Biochemist: The target is a bacterial YdhG-like domain-containing protein, with this sequence: MNVREQIKEYIATQAEPKRSDMHELHRIILELMPATKLWFLDGKDETGRTVSNPNIGYGSQTLKYAGGKTREFYQIGISANTSGISVYIFGIEDKKYLAETYKKELGKASVTGYCIKFKALKDINVDVLQAAMRDGITQTSI

The starting design is a 79-residue minibinder: QADADGFTADEYDDLGDGVFAFLIPHMLSEPPADFPGSRADFEEFAALLRRWRARDPEAPRELLRFLRRHPSVRLYLLN

Structure prediction before any mutation:
């Protein structure tokens, strides 16, 4: 099953309102990142054990590790969980940046250095979420 | 209410979110270049994350104890 089919299947298995919200987020992110690389991570480790929720990824950046090792990874991700939706914005070096810049205007969301989490899109200001994602894409693009 | 070590349910929820976010991009064999601790600190952290993945029921509390001892790692993971 290719990545596009995996994404469609993943969204289709969600209960409402998460299914509709994930569809809308997918549409919004593709508008922000036209023709971008798509990812689907099934949440399994190398032994095949499920260790996290699945997530949809968008874009590409290089992550750096000790010993000069690197890894390609996505810039923006979304994941459904029991209590709502997580939007991942990876690669921003200042771990306080997202919260200090966006939390006050986002609505009913929690914000960490790389994750914006909320129960449903109706609970947040989607324009502010789009601005946060665009900002993260800009900071992590070459 | 807090548990016997003084950790609240909100702290356990925040821990879960932080651990999931870390495990999505990162492997446990090498620290990220920006990890705010020694290699020994990372090895202890990674061992706790392996136990968390294996569903060790003590791993969440031991992770919170580790983060209490390593506030830079706590900020890195949870903030």
């Amino acid at each position: 099953m290719n990545v596009r089919e995996q994404i469609k299947e993943y969204i289709a298995t969600q209960a409402e309102p998460k299914r509709s919200d994930m569809h809308e987020l997918h549409r919004i992110i593709l508008e922000l990142m036209p023709a971008t690389k798509l990812w689907f991570l099934d949440g399994k480790d190398e032994t095949g054990r499920t260790v996290s929720n699945p997530n949809i990824g968008y874009g590409s950046q290089t992550l750096k590790y000790a010993g000069g090792k690197t890894r390609e990874f996505y810039q923006i991700g979304i994941s459904a969980n029991t209590s709502g939706i997580s939007v991942y914005i990876f690669g921003i070096e200042d771990k306080k940046y997202l919260a200090e810049t966006y939390k006050k205007e986002l609505g009913k969301a929690s914000v960490t250095g790389y994750c914006i989490k909320f129960k449903a899109l109706k609970d947040i200001n989607v324009d502010v979420l789009q601005a946060a994602m665009r900002d993260g894409i800009t900071q992590t693009s070459i | 209410q807090a548990d016997a070590d003084g950790f609240t349910a909100d702290e356990y929820d925040d821990l879960g979110d932080g651990v999931f976010a870390f495990l999505i991009p990162h492997m446990l064999s090498e620290p990220p270049a920006d990890f705010p601790g020694s290699r020994a600190d990372f090895e202890e952290f990674a061992a706790l994350l392996r136990r968390w993945r294996a569903r060790d029921p003590e791993a969440p509390r031991e992770l919170l104890r580790f983060l209490r001892r390593h506030p830079s790692v706590r900020l890195y993971l949870l903030n």

What is the site like?

Structural biologist: It is mostly strands and loops, where the target offers aromatic rings (Tyr65, Phe73, Tyr88, Phe90), polar residues (Ser52, Asn53) and positive charges (Lys69, Arg71, Lys95, Lys117). Every structure and outcome here is a computed prediction, untested by experiment.

Biochemist: Is weaker binding predicted with the binder's Asn79 to Gln?

Structural biologist: No, comparable binding is expected. This terminal residue keeps its backbone hydrogen bond to target Gly113, which probably depends little on the side chain. The start remains the best design so far.

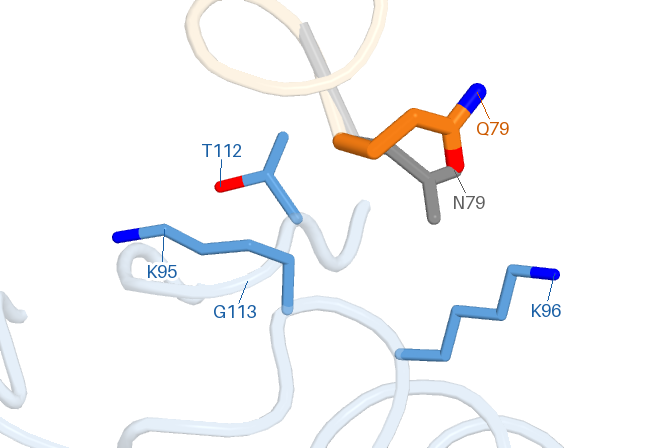
Asn79 to Gln, with the old side chain gray, the new one orange, and target residues, including Lys96 and Gly113, blue. Throughout, dashed lines are the polar contacts of just the one model drawn; the description keeps to bonds found in a majority of the models.

Biochemist: Do Asp17 to Gln and Arg53 to Gln together damage the interface?

Structural biologist: Yes, predicted binding suffers. Asp17, in the binder's first helix, forms a salt bridge with target Lys117, and Arg53, in the second, rests against target Val51. Losing the charge pair may matter, but the variant cannot be placed reliably on the target.

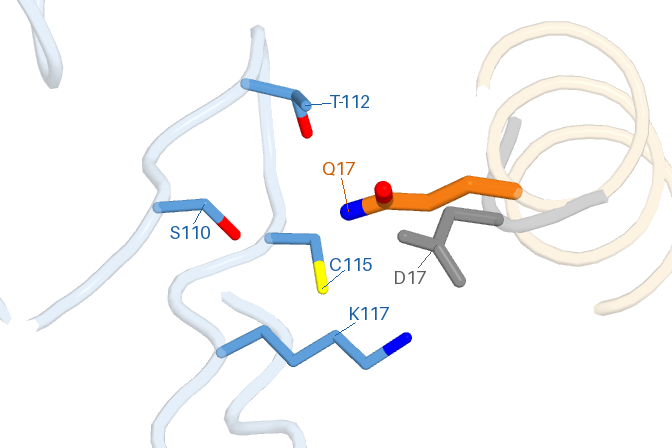
Asp17 to Gln, with target Thr112 and Lys117.

Biochemist: Does combining Pro32 to Phe, Arg53 to Phe and Arg55 to Ser lose or gain predicted affinity?

Structural biologist: It loses a great deal of predicted affinity. Besides Arg53, it replaces two binder loop residues: Pro32, against target Tyr65, and Arg55, grazing target Thr50. The new arrangement is uncertain, and I cannot separate their effects.

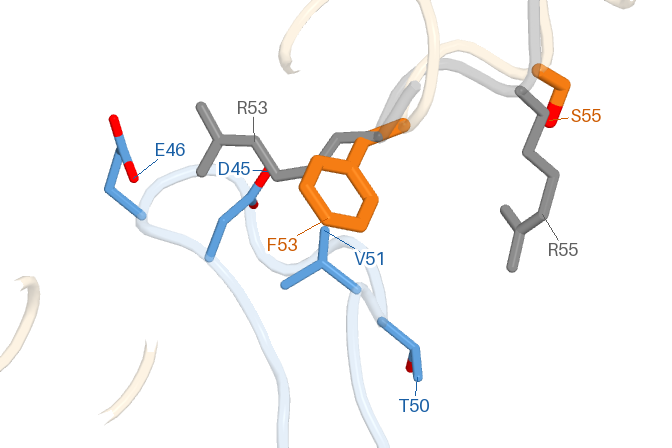
Arg53 to Phe and Arg55 to Ser, overlaid on the earlier design's pose, with target Thr50 and Val51.

Biochemist: Should I expect Phe20 to Arg, Ala33 to Gly and Tyr76 to Arg to leave binding intact?

Structural biologist: Expect a large change for the worse. Originally, Phe20 meets target Ser52, Tyr76 meets target Lys95, and Ala33 pairs its backbone with target Lys64. Arginines may be repelled by this positive site, and glycine may loosen the loop, but there is no dependable structure to confirm either idea.

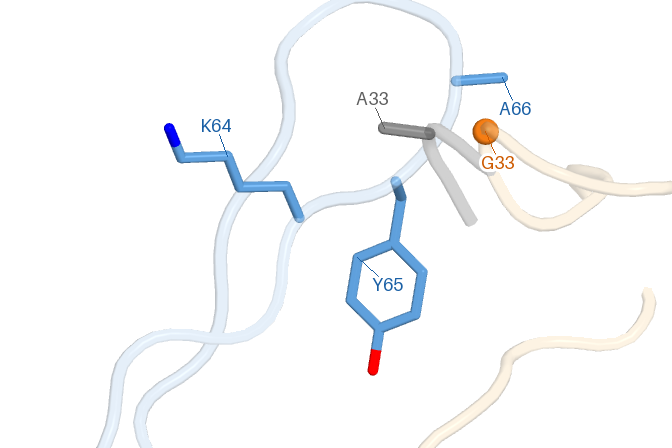
Ala33 to Gly, with target Lys64, Tyr65 and Ala66.

Biochemist: Is weaker binding expected from Met27 to Asp, Glu30 to Trp and Leu77 to Trp?

Structural biologist: Yes, weaker binding is predicted. In the binder's loop, Met27 brushes target Arg71 and Glu30 lies against target Tyr65 and Lys69. In its fourth helix, Leu77's backbone hydrogen-bonds to target Tyr114. Tryptophans might be too bulky, though their contacts are unresolved.

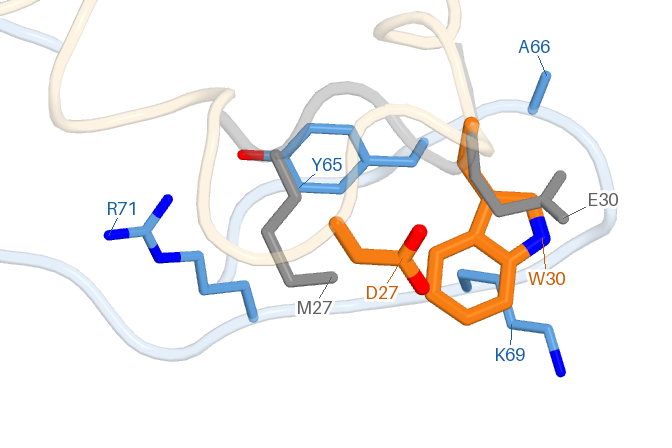
Glu30 to Trp and Met27 to Asp, with target Tyr65, Lys69 and Arg71.

Biochemist: Can you tell me whether Ile24 to Phe with Leu77 to Val damages the interface?

Structural biologist: Yes, binding is predicted to suffer. Ile24 reaches from the first helix to target Asn55, Phe73, Tyr88 and Phe90. A phenyl ring may crowd that space, but the placement is doubtful, and valine, a poor helix former, could contribute.

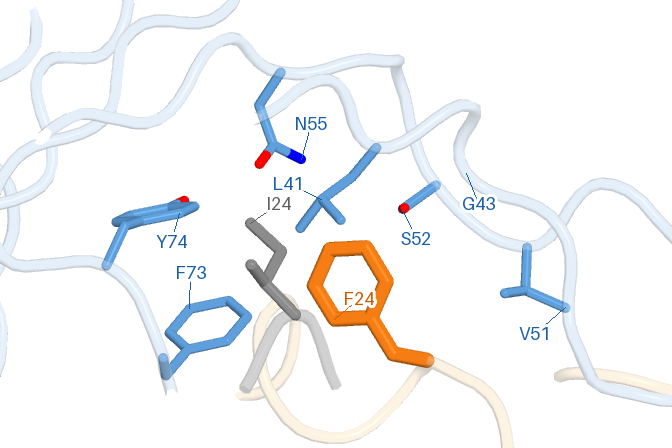
Ile24 to Phe, overlaid on the earlier design's pose, with target Asn55, Phe73 and Tyr74.

Biochemist: Does Arg55 to Tyr alone lose or gain modelled affinity?

Structural biologist: It loses predicted affinity. The arginine only skims target Thr50, and the variant has no trustworthy placement, so the contacts do not explain this.

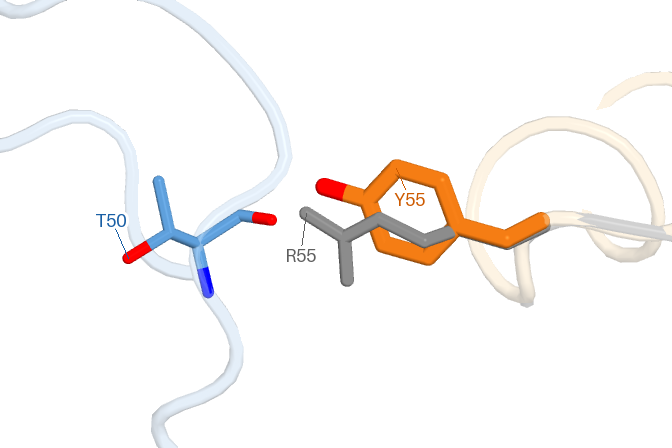
Arg55 to Tyr, overlaid on the earlier design's pose, with target Thr50.

Biochemist: Should I expect Phe20 to Glu to leave binding intact, or change it?

Structural biologist: Expect a change for the better. Phenylalanine in the first helix leans on target Ser52, whereas glutamate hydrogen-bonds to target Asn53, suggesting that this polar loop prefers a polar partner. Binder Asn79 also gains a backbone hydrogen bond with target Lys96. This becomes the best design so far.

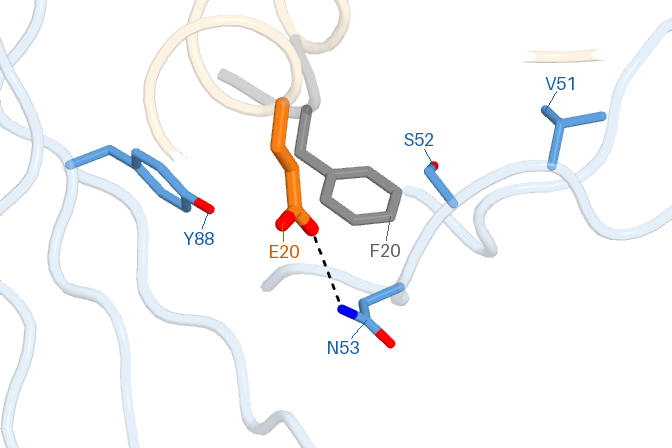
Phe20 to Glu, with target Ser52 and Asn53.

Biochemist: Is weaker binding predicted on adding Met27 to Pro and Leu75 to Ala?

Structural biologist: No, better binding is expected. Where methionine hardly reaches target Arg71, proline sits against both it and target Tyr65. Ala75 gives up leucine's contact with target Lys96, and binder Asn79 loses its backbone bond there, while binder Asp17 gains packing against target Lys117. Proline's rigid ring may steady the loop, but neither mutation is tested alone. Both carry forward.

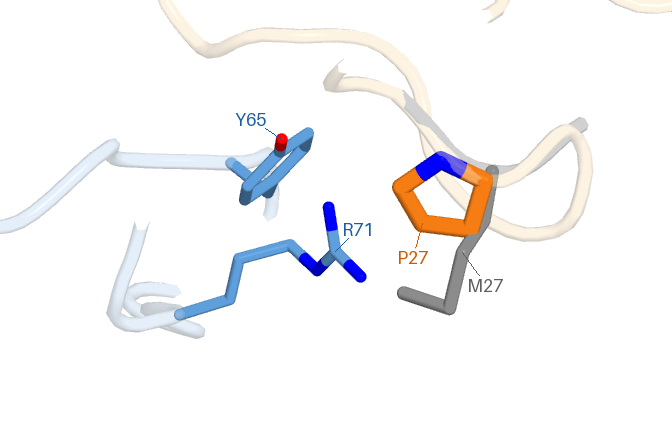
Met27 to Pro, with target Tyr65 and Arg71.

Biochemist: Do Glu20 to Ile, Pro25 to Gln and His26 to Ile damage the interface?

Structural biologist: Yes, predicted binding suffers badly. Isoleucine side chains cannot make the hydrogen bonds that Glu20 offers target Asn53 and His26 offers target Tyr65. Polar glutamine may also suit target Phe73 and Phe90 less than proline does. That is inference, as no reliable complex emerges.

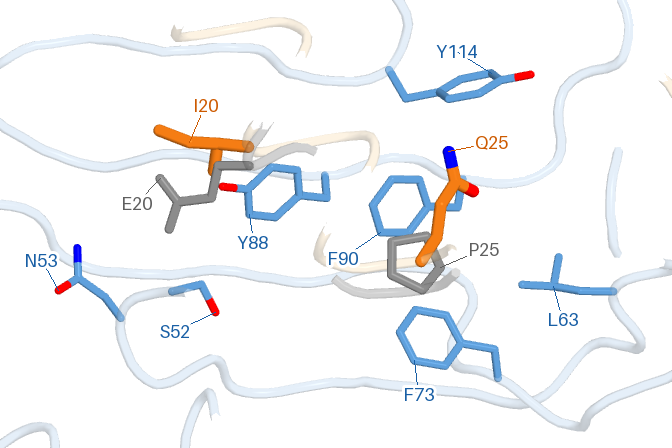
Pro25 to Gln and Glu20 to Ile, with target Asn53, Phe73 and Phe90.

Biochemist: Does Ala21 to His with Pro27 to Trp lose or gain predicted affinity?

Structural biologist: It loses modelled affinity. His21, in the first helix, keeps alanine's contact with target Tyr88 and adds target Cys115. Trp27 retains target Arg71 but loses target Tyr65. Binder Asp17 and Asn79 also stop packing against target Lys117 and Lys96, so the extra bulk may disturb the wider fit.

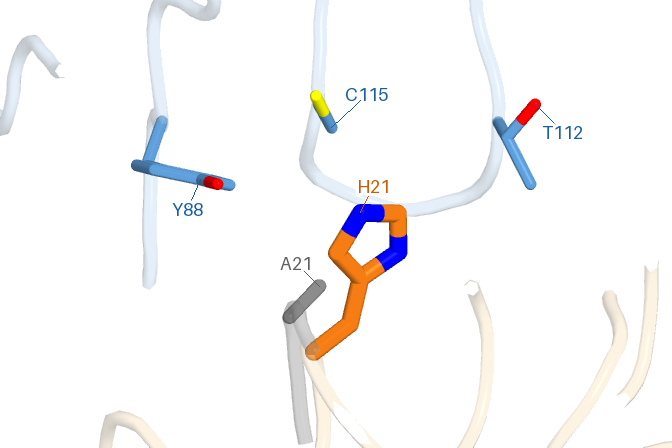
Ala21 to His, with target Tyr88 and Cys115.

Biochemist: Should I expect Pro27 to Ile with Pro31 to Ala to change binding?

Structural biologist: Expect a change for the worse. Position 27 again loses target Tyr65, and the same packing on the two target lysines disappears. Ala31 keeps the backbone hydrogen bond to target Ala66 but no longer nestles against it. Removing both prolines may leave this loop too flexible.

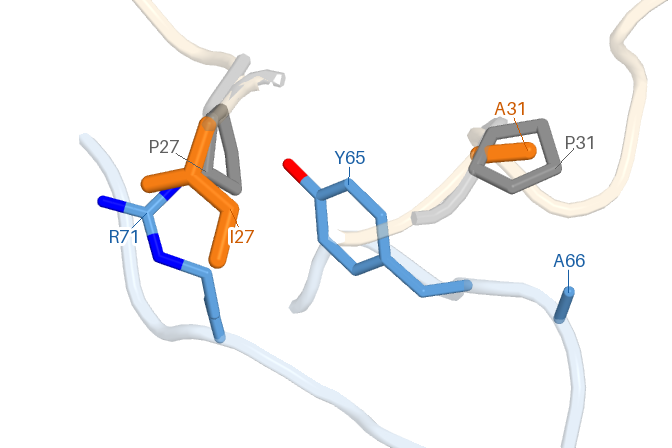
Pro31 to Ala and Pro27 to Ile, with target Tyr65, Ala66 and Arg71.

Biochemist: Is the His26 to Val variant expected to bind less well?

Structural biologist: Yes, weaker binding is predicted. This loop histidine both presses against target Tyr65 and hydrogen-bonds to it, while the short, nonpolar valine scarcely reaches it. Binder Asp17 also loses packing with target Lys117. This single mutation suggests that the polar ring matters.

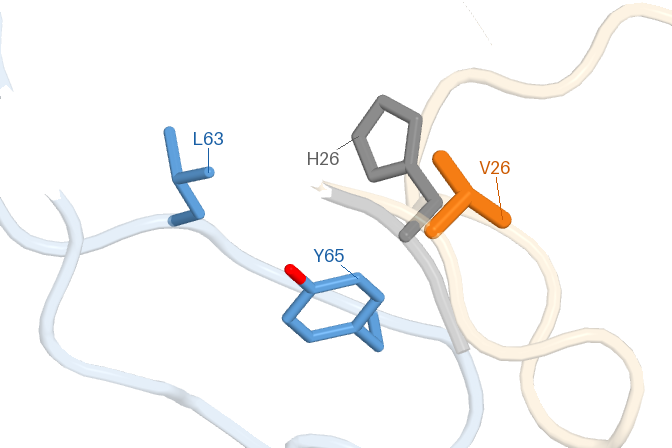
His26 to Val, with target Leu63 and Tyr65.

Biochemist: Do Pro27 to Glu, Glu30 to Leu and Asn79 to Thr harm the interface?

Structural biologist: Yes, predicted binding suffers greatly. They remove the proline ring beside target Tyr65, the charge paired with target Lys69 and the asparagine against target Lys96. The new contacts are too uncertain to assign blame.

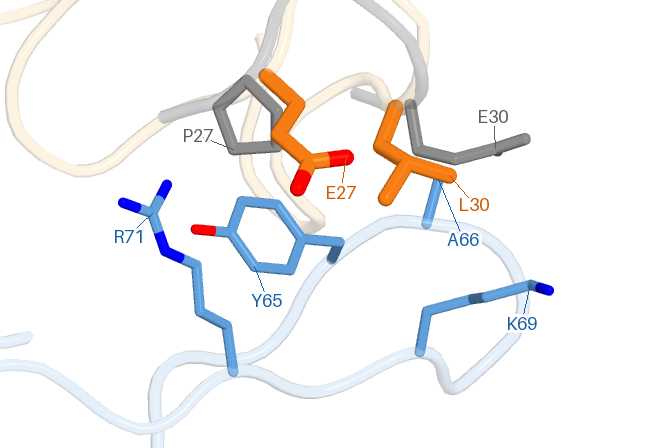
Glu30 to Leu and Pro27 to Glu, with target Tyr65, Lys69 and Arg71.

Biochemist: Is computed affinity lost or gained with Ala21 to Met, Arg55 to Asn and Asn79 to Tyr?

Structural biologist: Much predicted affinity is lost. Larger residues might crowd target Tyr88 and Lys96, which binder positions 21 and 79 touch respectively. But no clear binding arrangement emerges, and the other variants replacing binder Arg55 also fare poorly.

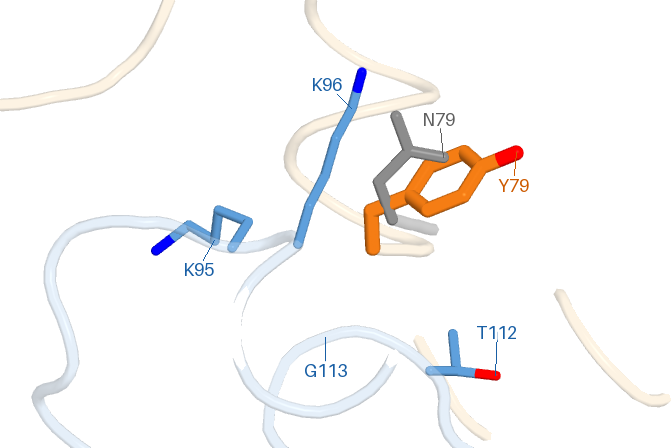
Asn79 to Tyr, with target Lys96 and Gly113.

Biochemist: Should I expect Pro25 to Ala, Pro31 to Met and Asn79 to Gln to leave binding intact?

Structural biologist: Expect a change for the better. Ala25 still meets target Phe73 and Phe90, and its backbone keeps a hydrogen bond to target Arg71 while losing one to target Tyr65. Met31 and Gln79 preserve their predecessors' contacts. New packing appears elsewhere: binder Asp17, Ala21 and Ile24 meet target Thr112, Phe90 and Asn55, respectively. The first helix may settle better, though no single mutation can take credit. All three join the best design so far.

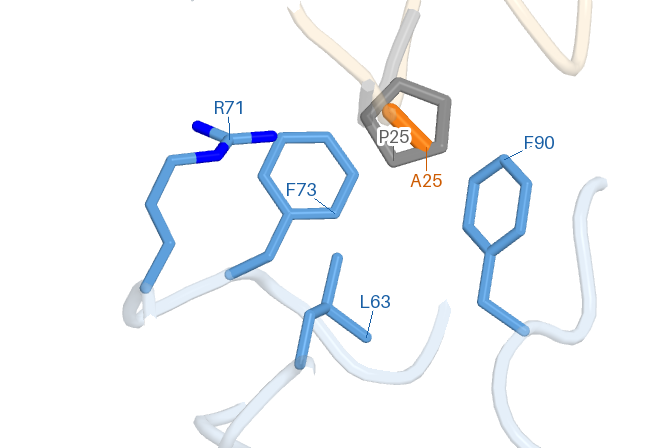
Pro25 to Ala, with target Arg71, Phe73 and Phe90.

Biochemist: Is weaker binding predicted with Glu30 to Gln?

Structural biologist: No, comparable binding is expected. The similarly shaped glutamine stays against target Tyr65 without the salt bridge to target Lys69, so that charge pair seems dispensable. The design keeps Glu30.

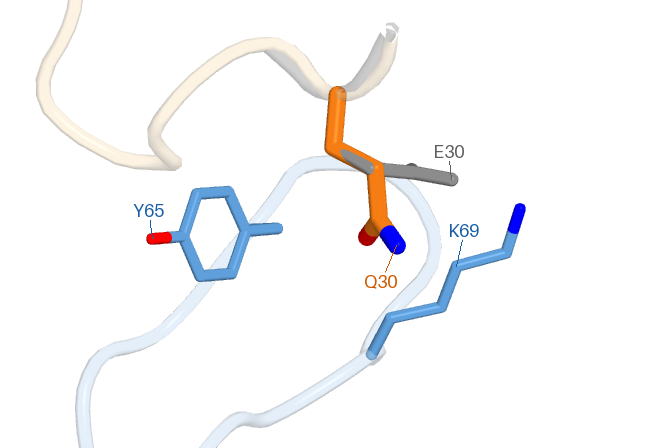
Glu30 to Gln, with target Tyr65 and Lys69.

Biochemist: Do Asp17 to Tyr, Arg53 to Thr and Leu78 to Asn damage the interface?

Structural biologist: No, predicted binding holds. Tyr17 still touches target Lys117 but trades the salt bridge for a hydrogen bond to target Ser83. Thr53 stays against target Val51. Asn78, in the fourth helix, loses leucine's packing with target Thr112 and its backbone bond to target Gly113. Elsewhere, the binder gains contacts with target Tyr114 and Val51 and loses some with target Lys95 and Ala66. These may balance out, and the mutations are not kept.

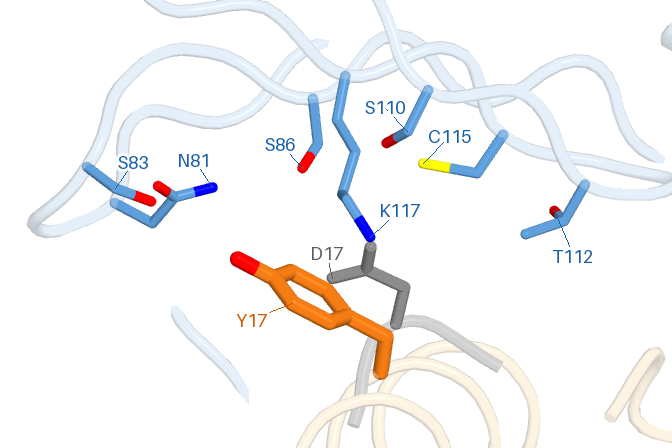
Asp17 to Tyr, with target Ser83, Thr112 and Lys117.

Biochemist: Which design ranks best overall?

Structural biologist: The one carrying Phe20 to Glu, Pro25 to Ala, Met27 to Pro, Pro31 to Met, Leu75 to Ala and Asn79 to Gln. It is predicted to bind far better than the start, with a confidently modelled interface. Its sequence is: QADADGFTADEYDDLGDGVEAFLIAHPLSEMPADFPGSRADFEEFAALLRRWRARDPEAPRELLRFLRRHPSVRAYLLQ

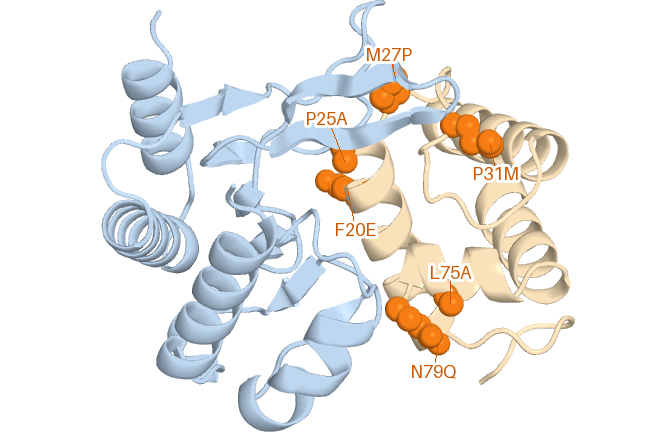
The whole complex, with the target pale blue, the binder pale orange, and side chains that differ from the start as orange spheres.

Biochemist: What does this target want from a binder?

Structural biologist: The predictions favor a first helix that sets compact, nonpolar Ala21, Ile24 and Ala25 against the target's aromatic patch, with a hydrogen-bonding Glu20 facing target Asn53. In the following loop, they favor His26's polar ring and a rigid Pro27 against target Tyr65. Backbone hydrogen bonds tie binder positions 31 and 33 to target Ala66 and Lys64, and positions 78 and 79 to target Gly113.

The binder's charge at 30 appears optional, and that at 17 may be replaceable when other contacts compensate. The predictions argue against replacing binder His26 or, for unclear reasons, Arg55. They also disfavor bulk at 21 and 24 and arginines at 20 and 76, although that evidence comes only from combined mutations.